The target is a DUF1971 domain-containing protein from Bacteria.

Target sequence: MRSSYKSSFLRPFAQSMERPITGFDTDSEGDPIAILTCGHAQHVRHDPPFINRPWVTSKQGREGMIGKALNCVRCDQFELPDYFVPYKRTAVFTEETVPAGLRKDHSTKTGVWGKIIVEAGKLRYRVDTLNVDTELSAETVGVVVPEVLHNVEPQGPVRFFVEFYRAPDKEA

Starting binder, 73 residues: QAVFTLAERAETGRYARRYFRIFKRLAPRMSARDADRFYRRFALRIGRRFYRRHGAPLTLRLLAAFQAEVENQ

Computed backbone of the complex, before any changes:
């Protein structure tokens, strides 16, 4: 039933939102979820006859799906996963020192989120594929979605830096 | 072509998840045919409610996010 609904006429063909499966878990109700490279979790239920996913019912079936992509329905909401950790940051940039590459469309690598932190002034932040065009300031942190093209533009004097986030390393 | 702030994108996502949880609790009590009809009526109802406060662009964003929740099961 849940997966048998007609496809959305409003859902974009966002190829940049396809995210490989990195692992599996269960939610608090015991329902199966897939963990994606972006850090988000999505359900992968087997509920025949409406949702036919027999592979999710065995460990071998789930393992065979590692690396296959799902379309993540969370990334376009700009929600940095809470368990991701900061691992590097840029120098503070000004309107005079911001690299030209940040003022043109660019993206982070797979699984790399960012926070754009403005210390002073104003910074225009554009994410055209997600229809975001907004102003960042000391009161408004930007969020960078992995692999999504974006750019910034100083709006006069500004000081800002970018802090990068990724999934914590797994211990053996 | 409408543009959004980050807060607007995040908030419509949170509303879609909240509405999906309500939808999920109600749908299992219905036949497959009745659930499809219920989906359409539910989507219209939340869309009208949201439109009153937020206007058309954000309502379309909400409905797209809600449909993605329903399809992602």
């Amino acid at each position: 039933m849940r997966s048998s609904y007609k496809s959305s006429f409003l859902r974009p063909f966002a190829q940049s939102m396809e995210r490989p499966i990195t692992g599996f878990d269960t939610d608090s109700e015991g329902d199966p979820i897939a963990i994606l490279t972006c850090g988000h979790a999505q359900h992968v239920r087997h509920d025949p006859p409406f949702i036919n996913r027999p592979w999710v019912t065995s460990k071998q079936g789930r393992e065979g799906m590692i690396g296959k992509a799902l379309n993540c329905v969370r990334c376009d909401q700009f929600e940095l996963p809470d368990y991701f950790v900061p691992y590097k940051r840029t120098a503070v940039f000004t309107e005079e020192t911001v690299p030209a590459g940040l003022r043109k469309d660019h993206s982070t690598k797979t699984g790399v989120w960012g926070k754009i932190i403005v210390e002073a002034g104003k910074l225009r932040y554009r994410v055209d594929t997600l229809n975001v065009d907004t102003e960042l300031s000391a009161e408004t942190v930007g969020v960078v979605v992995p692999e999504v093209l974006h750019n910034v533009e100083p709006q006069g004097p500004v000081r800002f830096f970018v802090e990068f986030y990724r999934a914590p390393d797994k211990e053996a | 072509q409408a543009v959004f702030t980050l807060a607007e994108r995040a908030e419509t996502g949170r509303y879609a998840r909240r509405y999906f949880r309500i939808f999920k609790r109600l749908a299992p009590r219905m036949s497959a045919r009745d659930a499809d009809r219920f989906y359409r009526r539910f989507a219209l109802r939340i869309g009208r409610r949201f439109y009153r406060r937020h206007g058309a662009p954000l309502t379309l964003r909400l409905l797209a996010a809600f449909q993605a929740e329903v399809e992602n099961q």

Every structure and every outcome described here comes from computation; nothing has been measured in the laboratory.

The starting design is the first incumbent, and Gly13Arg is the first mutation. Binder residue 13 lies in helix 1, where glycine, lacking a side chain, makes only slight contact with the target's Gln77. Scoring Gly13Arg suggests poorer binding to the target, so glycine stays. The modelled arginine does gain a salt bridge with the target's Glu79 and packs against Gln77, but it also sits close to the positively charged Arg74. That repulsion may offset part of the gain, and several contacts made by the binder's Phe4, Thr5 and Leu6 disappear.

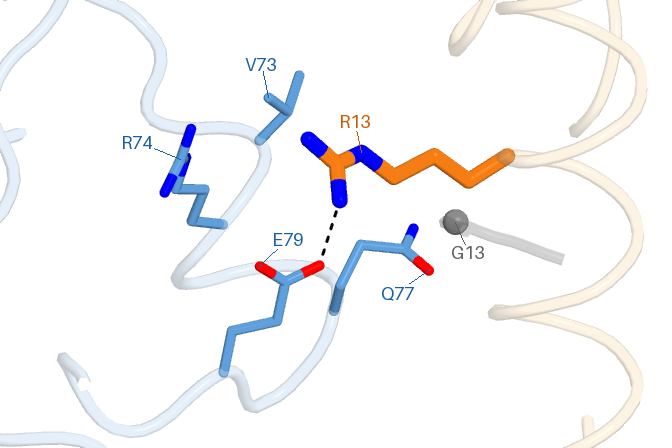
Close-up of Gly13Arg, with the old side chain gray, the new one orange and the target's Val73, Arg74, Gln77 and Glu79 blue. Only one of the repeated predictions is pictured each time, with dashes for its possible hydrogen bonds; a bond that most other predictions lack is treated as absent in the text.

Phe23Met changes a residue further along helix 1. In the incumbent, Phe23 packs against the target's Tyr5, one aromatic ring against another. One would expect the Phe23Met variant, compared with the incumbent, to bind the target much more weakly, and phenylalanine is kept. No reliable placement emerges for the new side chain, so its contacts cannot be described. A plausible reason is that methionine, though hydrophobic, cannot replace the aromatic ring beside Tyr5.

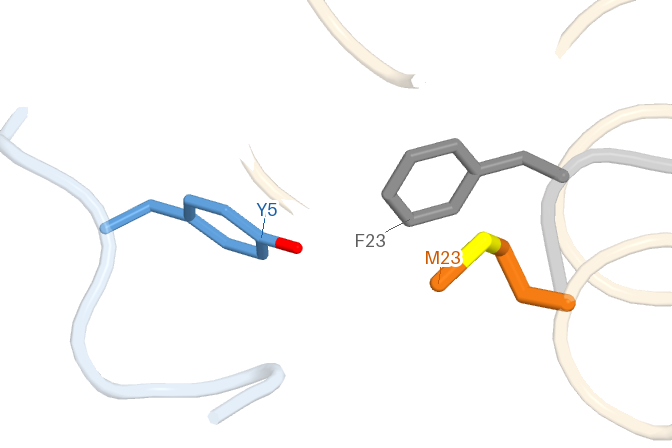
Close-up of Phe23Met, laid onto the earlier design's pose, with the target's Tyr5 in blue.

Lys24Arg + Pro28Arg + Ala32Pro alters the end of helix 1 and the start of helix 2. Lys24 lies near the target's Arg45, a like charge; Pro28 has no steady target contact; Ala32 packs against Phe50. The variant's affinity probably rises above the incumbent's, and all three mutations are carried forward. In the new model Arg24 forms a salt bridge with the target's Asp47, while Arg28 only grazes Asp47 and Phe50, and Pro32 packs against Pro49. The added salt bridge may help, but the whole pose shifts and the three mutations arrive together, so none can be credited alone.

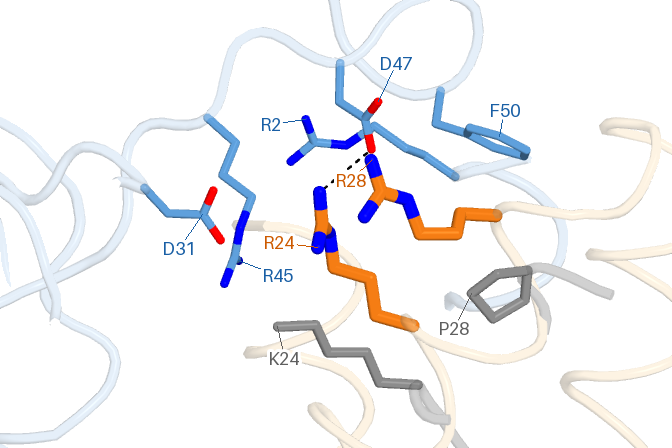
Close-up of Lys24Arg and Pro28Arg, with the target's Arg2, Asp31, Arg45, Asp47 and Phe50 in blue.

Asp36Glu + Glu71Lys touches helices 2 and 3. Asp36 hydrogen-bonds to the target's Ser4, and Glu71 packs against its Lys6. Predicted binding by this variant trails that of the incumbent by a wide margin, and both original residues remain. Glu36 now makes only a glancing contact with Tyr5, and Lys71 has no steady partner. Glutamate keeps the charge of aspartate but is longer, which may cost the Ser4 hydrogen bond; at position 71, a positive charge is a poor neighbor for Lys6. The two effects cannot be separated.

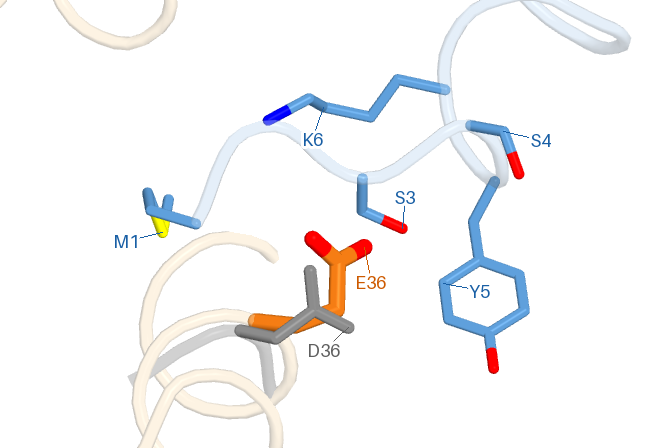
Close-up of Asp36Glu, with the target's Met1, Ser3, Ser4, Tyr5 and Lys6 in blue.

Leu6Ala + Val70Gln alters two hydrophobic residues. Leu6, in helix 1, packs against the target's Phe78, Tyr125, Val132 and Gly142; Val70, in helix 3, packs against Tyr5. Leu6Ala + Val70Gln on the target: a probable, and large, impairment. The incumbent is unchanged. Neither new side chain is placed with confidence. The likely trouble is lost hydrophobic contact, since alanine is much smaller than leucine and glutamine is polar, though the pair does not show which change matters more.

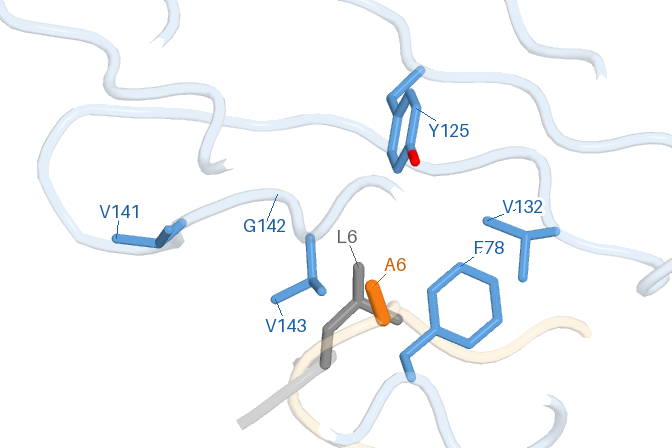
Close-up of Leu6Ala, with the target's Phe78, Tyr125, Val132, Val141, Gly142 and Val143 in blue.

Arg17Gln is a single mutation in helix 1. Arg17 packs against the target's Arg74, despite the like charge, and forms a salt bridge with Glu79. Scoring Arg17Gln suggests poorer binding to the target, and arginine is retained. The modelled glutamine hydrogen-bonds to both Gln77 and Glu79 and still packs against Arg74. What it lacks is a positive charge to pair with Glu79, and that probably outweighs the extra hydrogen bond. Elsewhere, the salt bridge between the binder's Arg24 and the target's Asp47 also vanishes.

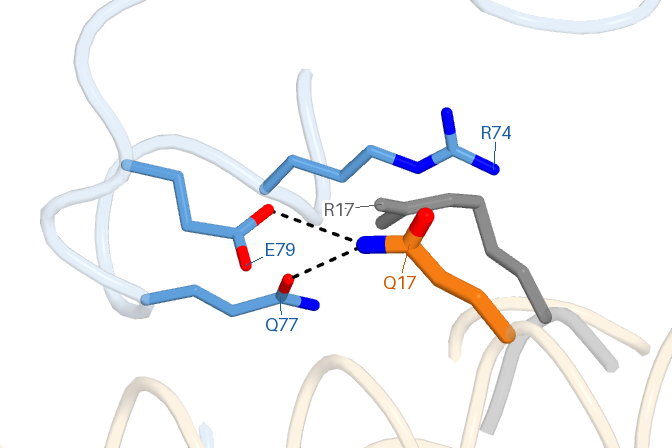
Close-up of Arg17Gln, with the target's Arg74, Gln77 and Glu79 in blue.

Arg61Ile + Asn72Tyr changes two polar residues in helix 3. The side chain of Arg61 hydrogen-bonds to the backbone of the target's Phe13 and packs against that residue. Asn72 hydrogen-bonds to Gln42, His43 and Arg53, and packs against Gln42 and Val73. One would expect this variant to bind the target far more weakly than the incumbent, so neither mutation is kept. Ile61 only grazes Gln77, while Tyr72 keeps its packing on Gln42 and a backbone hydrogen bond with His43. Isoleucine cannot hydrogen-bond through its side chain, which may explain part of the loss, but the pose shifts and the mutations are not tested apart.

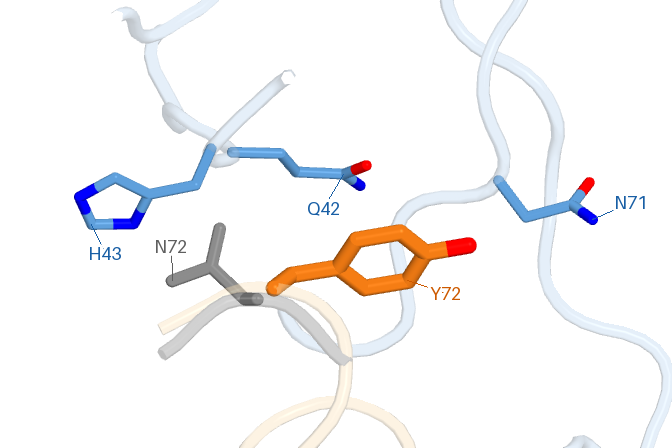
Close-up of Asn72Tyr, with the old binder laid onto the new pose and the target's Gln42, His43 and Asn71 in blue.

Arg9Lys exchanges one positive residue for another in helix 1. Arg9 hydrogen-bonds to the backbone of the target's Asp76 and Leu130, and packs against Gln77 and Phe78. The Arg9Lys variant's affinity probably rises above that of the incumbent, and Lys9 is carried forward. Lysine keeps all those contacts and adds a salt bridge with Asp76 and packing against Val132. Because this mutation stands alone, the predicted gain belongs to it; the better charge pairing with Asp76 is a likely source.

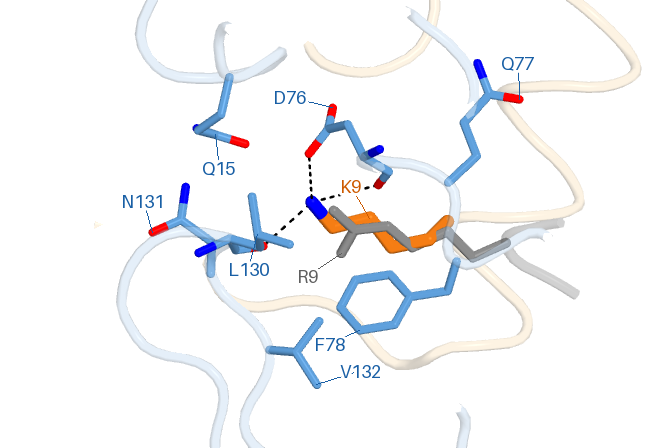
Close-up of Arg9Lys, with the target's Gln15, Asp76, Gln77, Phe78, Leu130, Asn131 and Val132 in blue.

Ala2Pro + Lys9Tyr + Ala10Gln revisits position 9 and alters two small residues. Ala2, in the N-terminal loop, lightly touches the target's Phe13 and Asn131; Ala10, in helix 1, lightly touches Gln77. Lys9 has the contacts just described. Predicted binding by this variant resembles that of the incumbent, which stays in place with none of the three mutations. Pro2 packs against Phe13, and Gln10 packs against Phe78 and hydrogen-bonds to its backbone. Tyr9 retains much of the packing but loses the salt bridge with Asp76, so gains and losses may cancel.

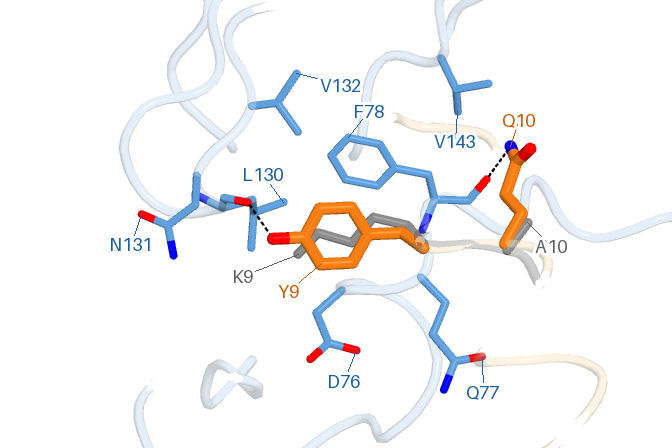
Close-up of Lys9Tyr and Ala10Gln, with the target's Asp76, Gln77, Phe78, Leu130, Asn131, Val132 and Val143 in blue.

Ala2Pro + Ala10Gln repeats two of those mutations on the same incumbent while leaving Lys9 in place. The old alanines, again, make only light contacts. Ala2Pro + Ala10Gln on the target: probable improvement, and both mutations are carried forward. Pro2 now packs against the target's Pro12 and Phe13, and Gln10 makes the same contacts with Phe78 as before. The larger side chains probably fill space that alanine leaves open. Since this variant differs from the previous one only at position 9, the comparison also indicates that lysine suits that site better than tyrosine.

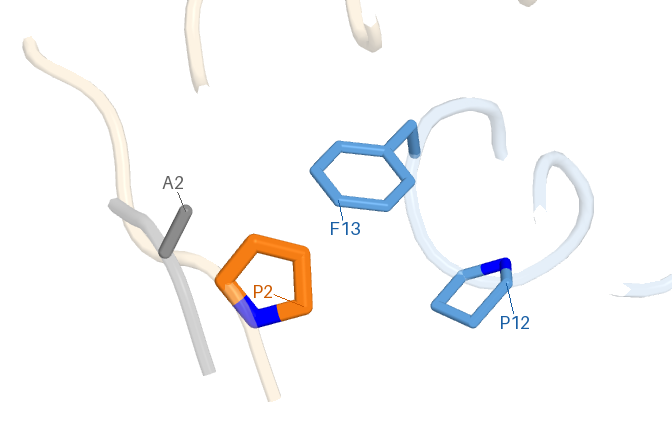
Close-up of Ala2Pro, with the target's Pro12 and Phe13 in blue.

Pro2Glu + Leu6Phe + Arg17Glu alters the loop and helix 1 together. Pro2 packs against the target's Pro12 and Phe13; Leu6 packs against Phe78, Thr134 and Gly142; Arg17 pairs with Glu79 and hydrogen-bonds to Gln77. Scoring this variant suggests much poorer binding to the target, and all three residues revert. Phe6 actually touches more target residues than leucine does, and Glu17 forms a salt bridge with Arg74. Yet Glu17 gives up the attraction to Glu79, a plausible cost, though the mutations cannot be judged singly.

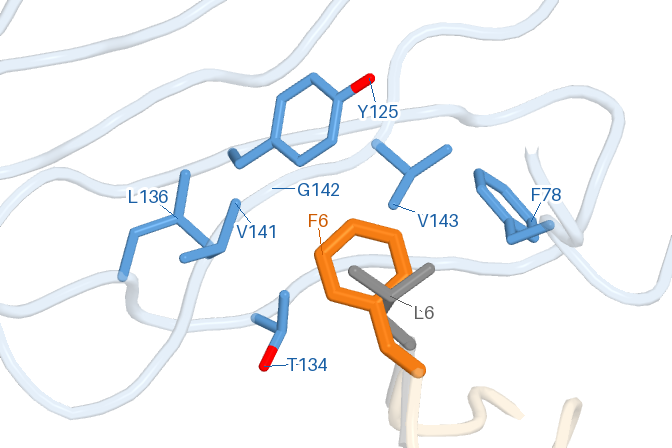
Close-up of Leu6Phe, with the target's Phe78, Tyr125, Thr134, Leu136, Val141, Gly142 and Val143 in blue.

Arg24Asp + Ala64Leu pairs a charge reversal in helix 1 with a larger side chain in helix 3. Arg24 now forms a salt bridge with the target's Asp31 while packing against Arg45; Ala64 packs against Leu10, Phe13 and Ala14. One would expect the variant to bind the target more weakly than the incumbent, which remains unchanged. Asp24 finds a salt bridge with Arg45, and Leu64 still packs against Leu10 and Phe13 but not Ala14. These local contacts do not clearly explain the result, although Gln1 and Pro2 lose theirs at the other end of the binder.

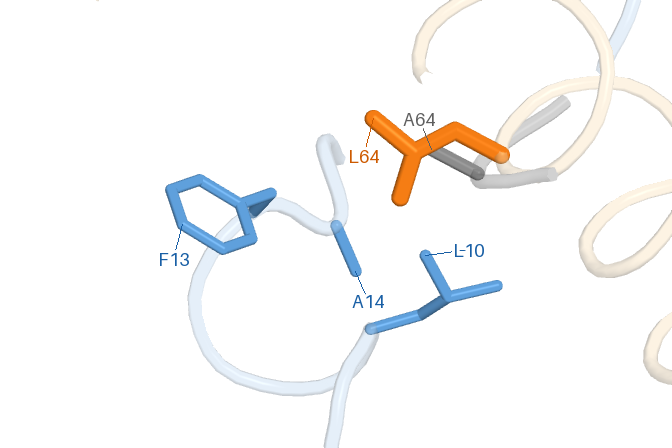
Close-up of Ala64Leu, with the target's Leu10, Phe13 and Ala14 in blue.

Arg40Met lies in helix 2, where the arginine makes only slight contact with the target's Ser4. The Arg40Met variant's affinity probably stays level with the incumbent's, and arginine is kept. Methionine has no steady target contact. With so little interaction to lose, a near-neutral result is unsurprising.

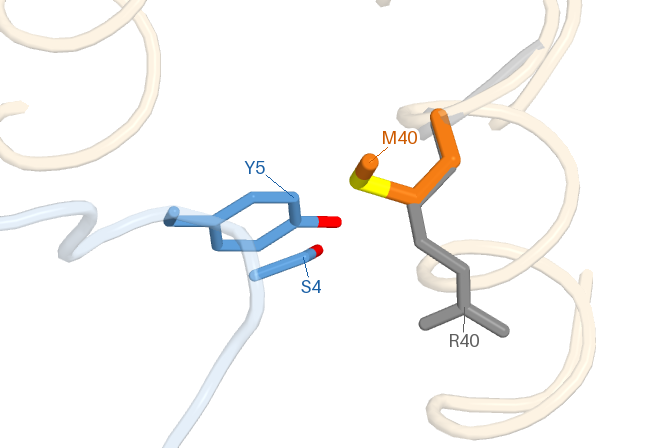
Close-up of Arg40Met, with the target's Ser4 and Tyr5 in blue.

Glu69Asp + Asn72Lys returns to helix 3. Glu69 forms a salt bridge with the target's Arg74 and hydrogen-bonds to Gln77; Asn72 packs against Val73 and makes a backbone hydrogen bond to Gln42. Predicted binding by this variant trails far behind that of the incumbent, and neither mutation is kept. Asp69 only brushes Val73 and Arg74, while Lys72 packs against Gln42 and makes a backbone hydrogen bond to Arg53. Aspartate has the same charge as glutamate but a shorter reach, which may cost the salt bridge; the share due to Lys72 is unknown.

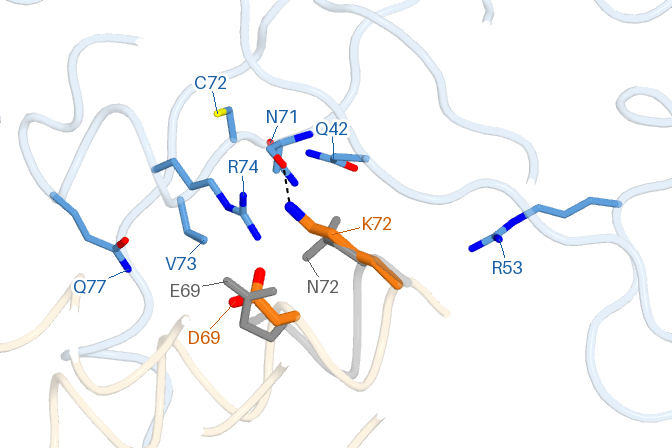
Close-up of Glu69Asp and Asn72Lys, with the target's Gln42, Arg53, Asn71, Cys72, Val73, Arg74 and Gln77 in blue.

Leu6Asn + Leu63Trp changes hydrophobic residues in helices 1 and 3. Leu6 packs against the target's Phe78, Thr134 and Gly142, and Leu63 packs against Leu10. Leu6Asn + Leu63Trp on the target: probable impairment, again a large one, and both leucines stay. Asn6 still packs against Phe78 and hydrogen-bonds to the backbone of Val143, while Trp63 makes only slight contact with Leu10. A polar side chain probably fits poorly in the largely hydrophobic surroundings of position 6, and the bulk of tryptophan brings no added contact at 63.

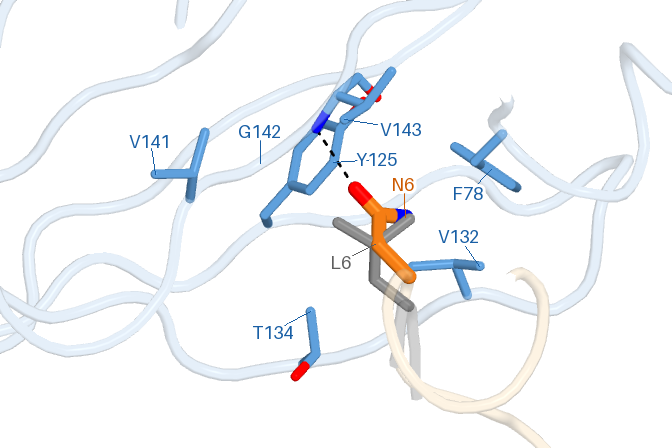
Close-up of Leu6Asn, with the target's Phe78, Tyr125, Val132, Thr134, Val141, Gly142 and Val143 in blue.

Gln1Asn + Lys9Glu + Gln10Val alters three neighboring contacts near the N-terminus. Gln1 hydrogen-bonds to the target's Asn131; Lys9 forms a salt bridge with Asp76; Gln10 packs against Phe78 and hydrogen-bonds to its backbone. Scoring this variant suggests far poorer binding to the target, and the incumbent stands. None of the three new side chains has a trustworthy placement. Glutamate would bring a negative charge to a site that favors pairing with Asp76, a likely contributor among three inseparable changes.

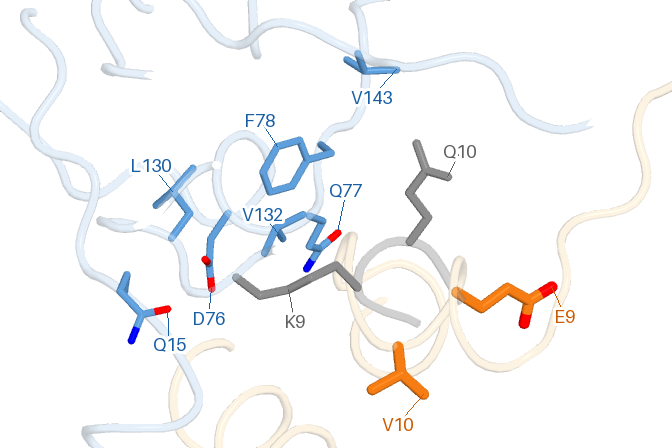
Close-up of Lys9Glu and Gln10Val, laid onto the earlier design's pose, with the target's Gln15, Asp76, Gln77, Phe78, Leu130, Val132 and Val143 in blue.

The overall best is therefore the variant that introduced Ala2Pro + Ala10Gln, which also carries Arg9Lys, Lys24Arg, Pro28Arg and Ala32Pro. It is predicted to bind far better than the starting design.

Final binder sequence: QPVFTLAEKQETGRYARRYFRIFRRLARRMSPRDADRFYRRFALRIGRRFYRRHGAPLTLRLLAAFQAEVENQ

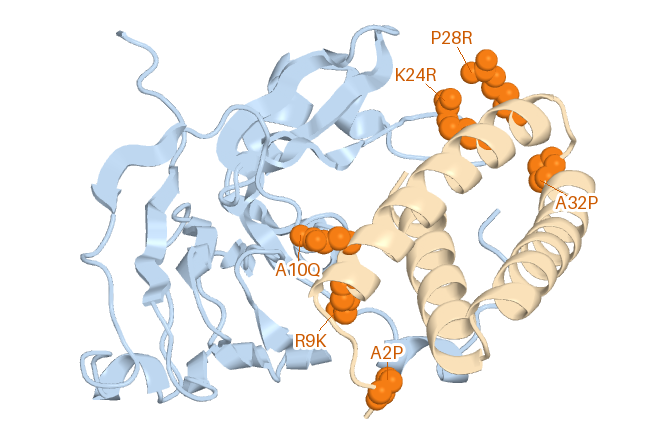
The whole final complex, with the target pale blue, the binder pale orange and the side chains that differ from the start shown as orange spheres.

Taken together, the predictions favor a binder that matches both the charges and the hydrophobic patches of this target. Position 9 wants a positive side chain beside the target's Asp76, with lysine ahead of arginine and tyrosine less suitable than lysine. Position 17 favors arginine, which can pair with Glu79; neutral glutamine is predicted to be worse, and glutamate appears only in a poor combination. Extra positive charge is not automatically useful, as arginine at position 13 shows.

Position 6 appears to want leucine, facing Phe78, Thr134 and Gly142: alanine, phenylalanine and asparagine all occur in much weaker variants, though never alone. Position 23 favors phenylalanine over methionine. Proline at 2 and glutamine at 10 are favored as a pair, supported by contacts with Pro12, Phe13 and Phe78.

In helices 2 and 3, the safer choices are Asp36 near Ser4, Arg61 near Phe13 and Asp76, Glu69 near Arg74, and Asn72 near Gln42 and Val73. Their replacements were all tested in combinations, so the evidence for each is suggestive rather than decisive. The same doubt covers arginine at 24 and 28 and proline at 32, which are favored only as a group. Position 40 seems tolerant. Above all, the predictions warn against removing a charge from an established salt bridge, shortening a side chain that needs its reach, or placing a polar group where leucine packs.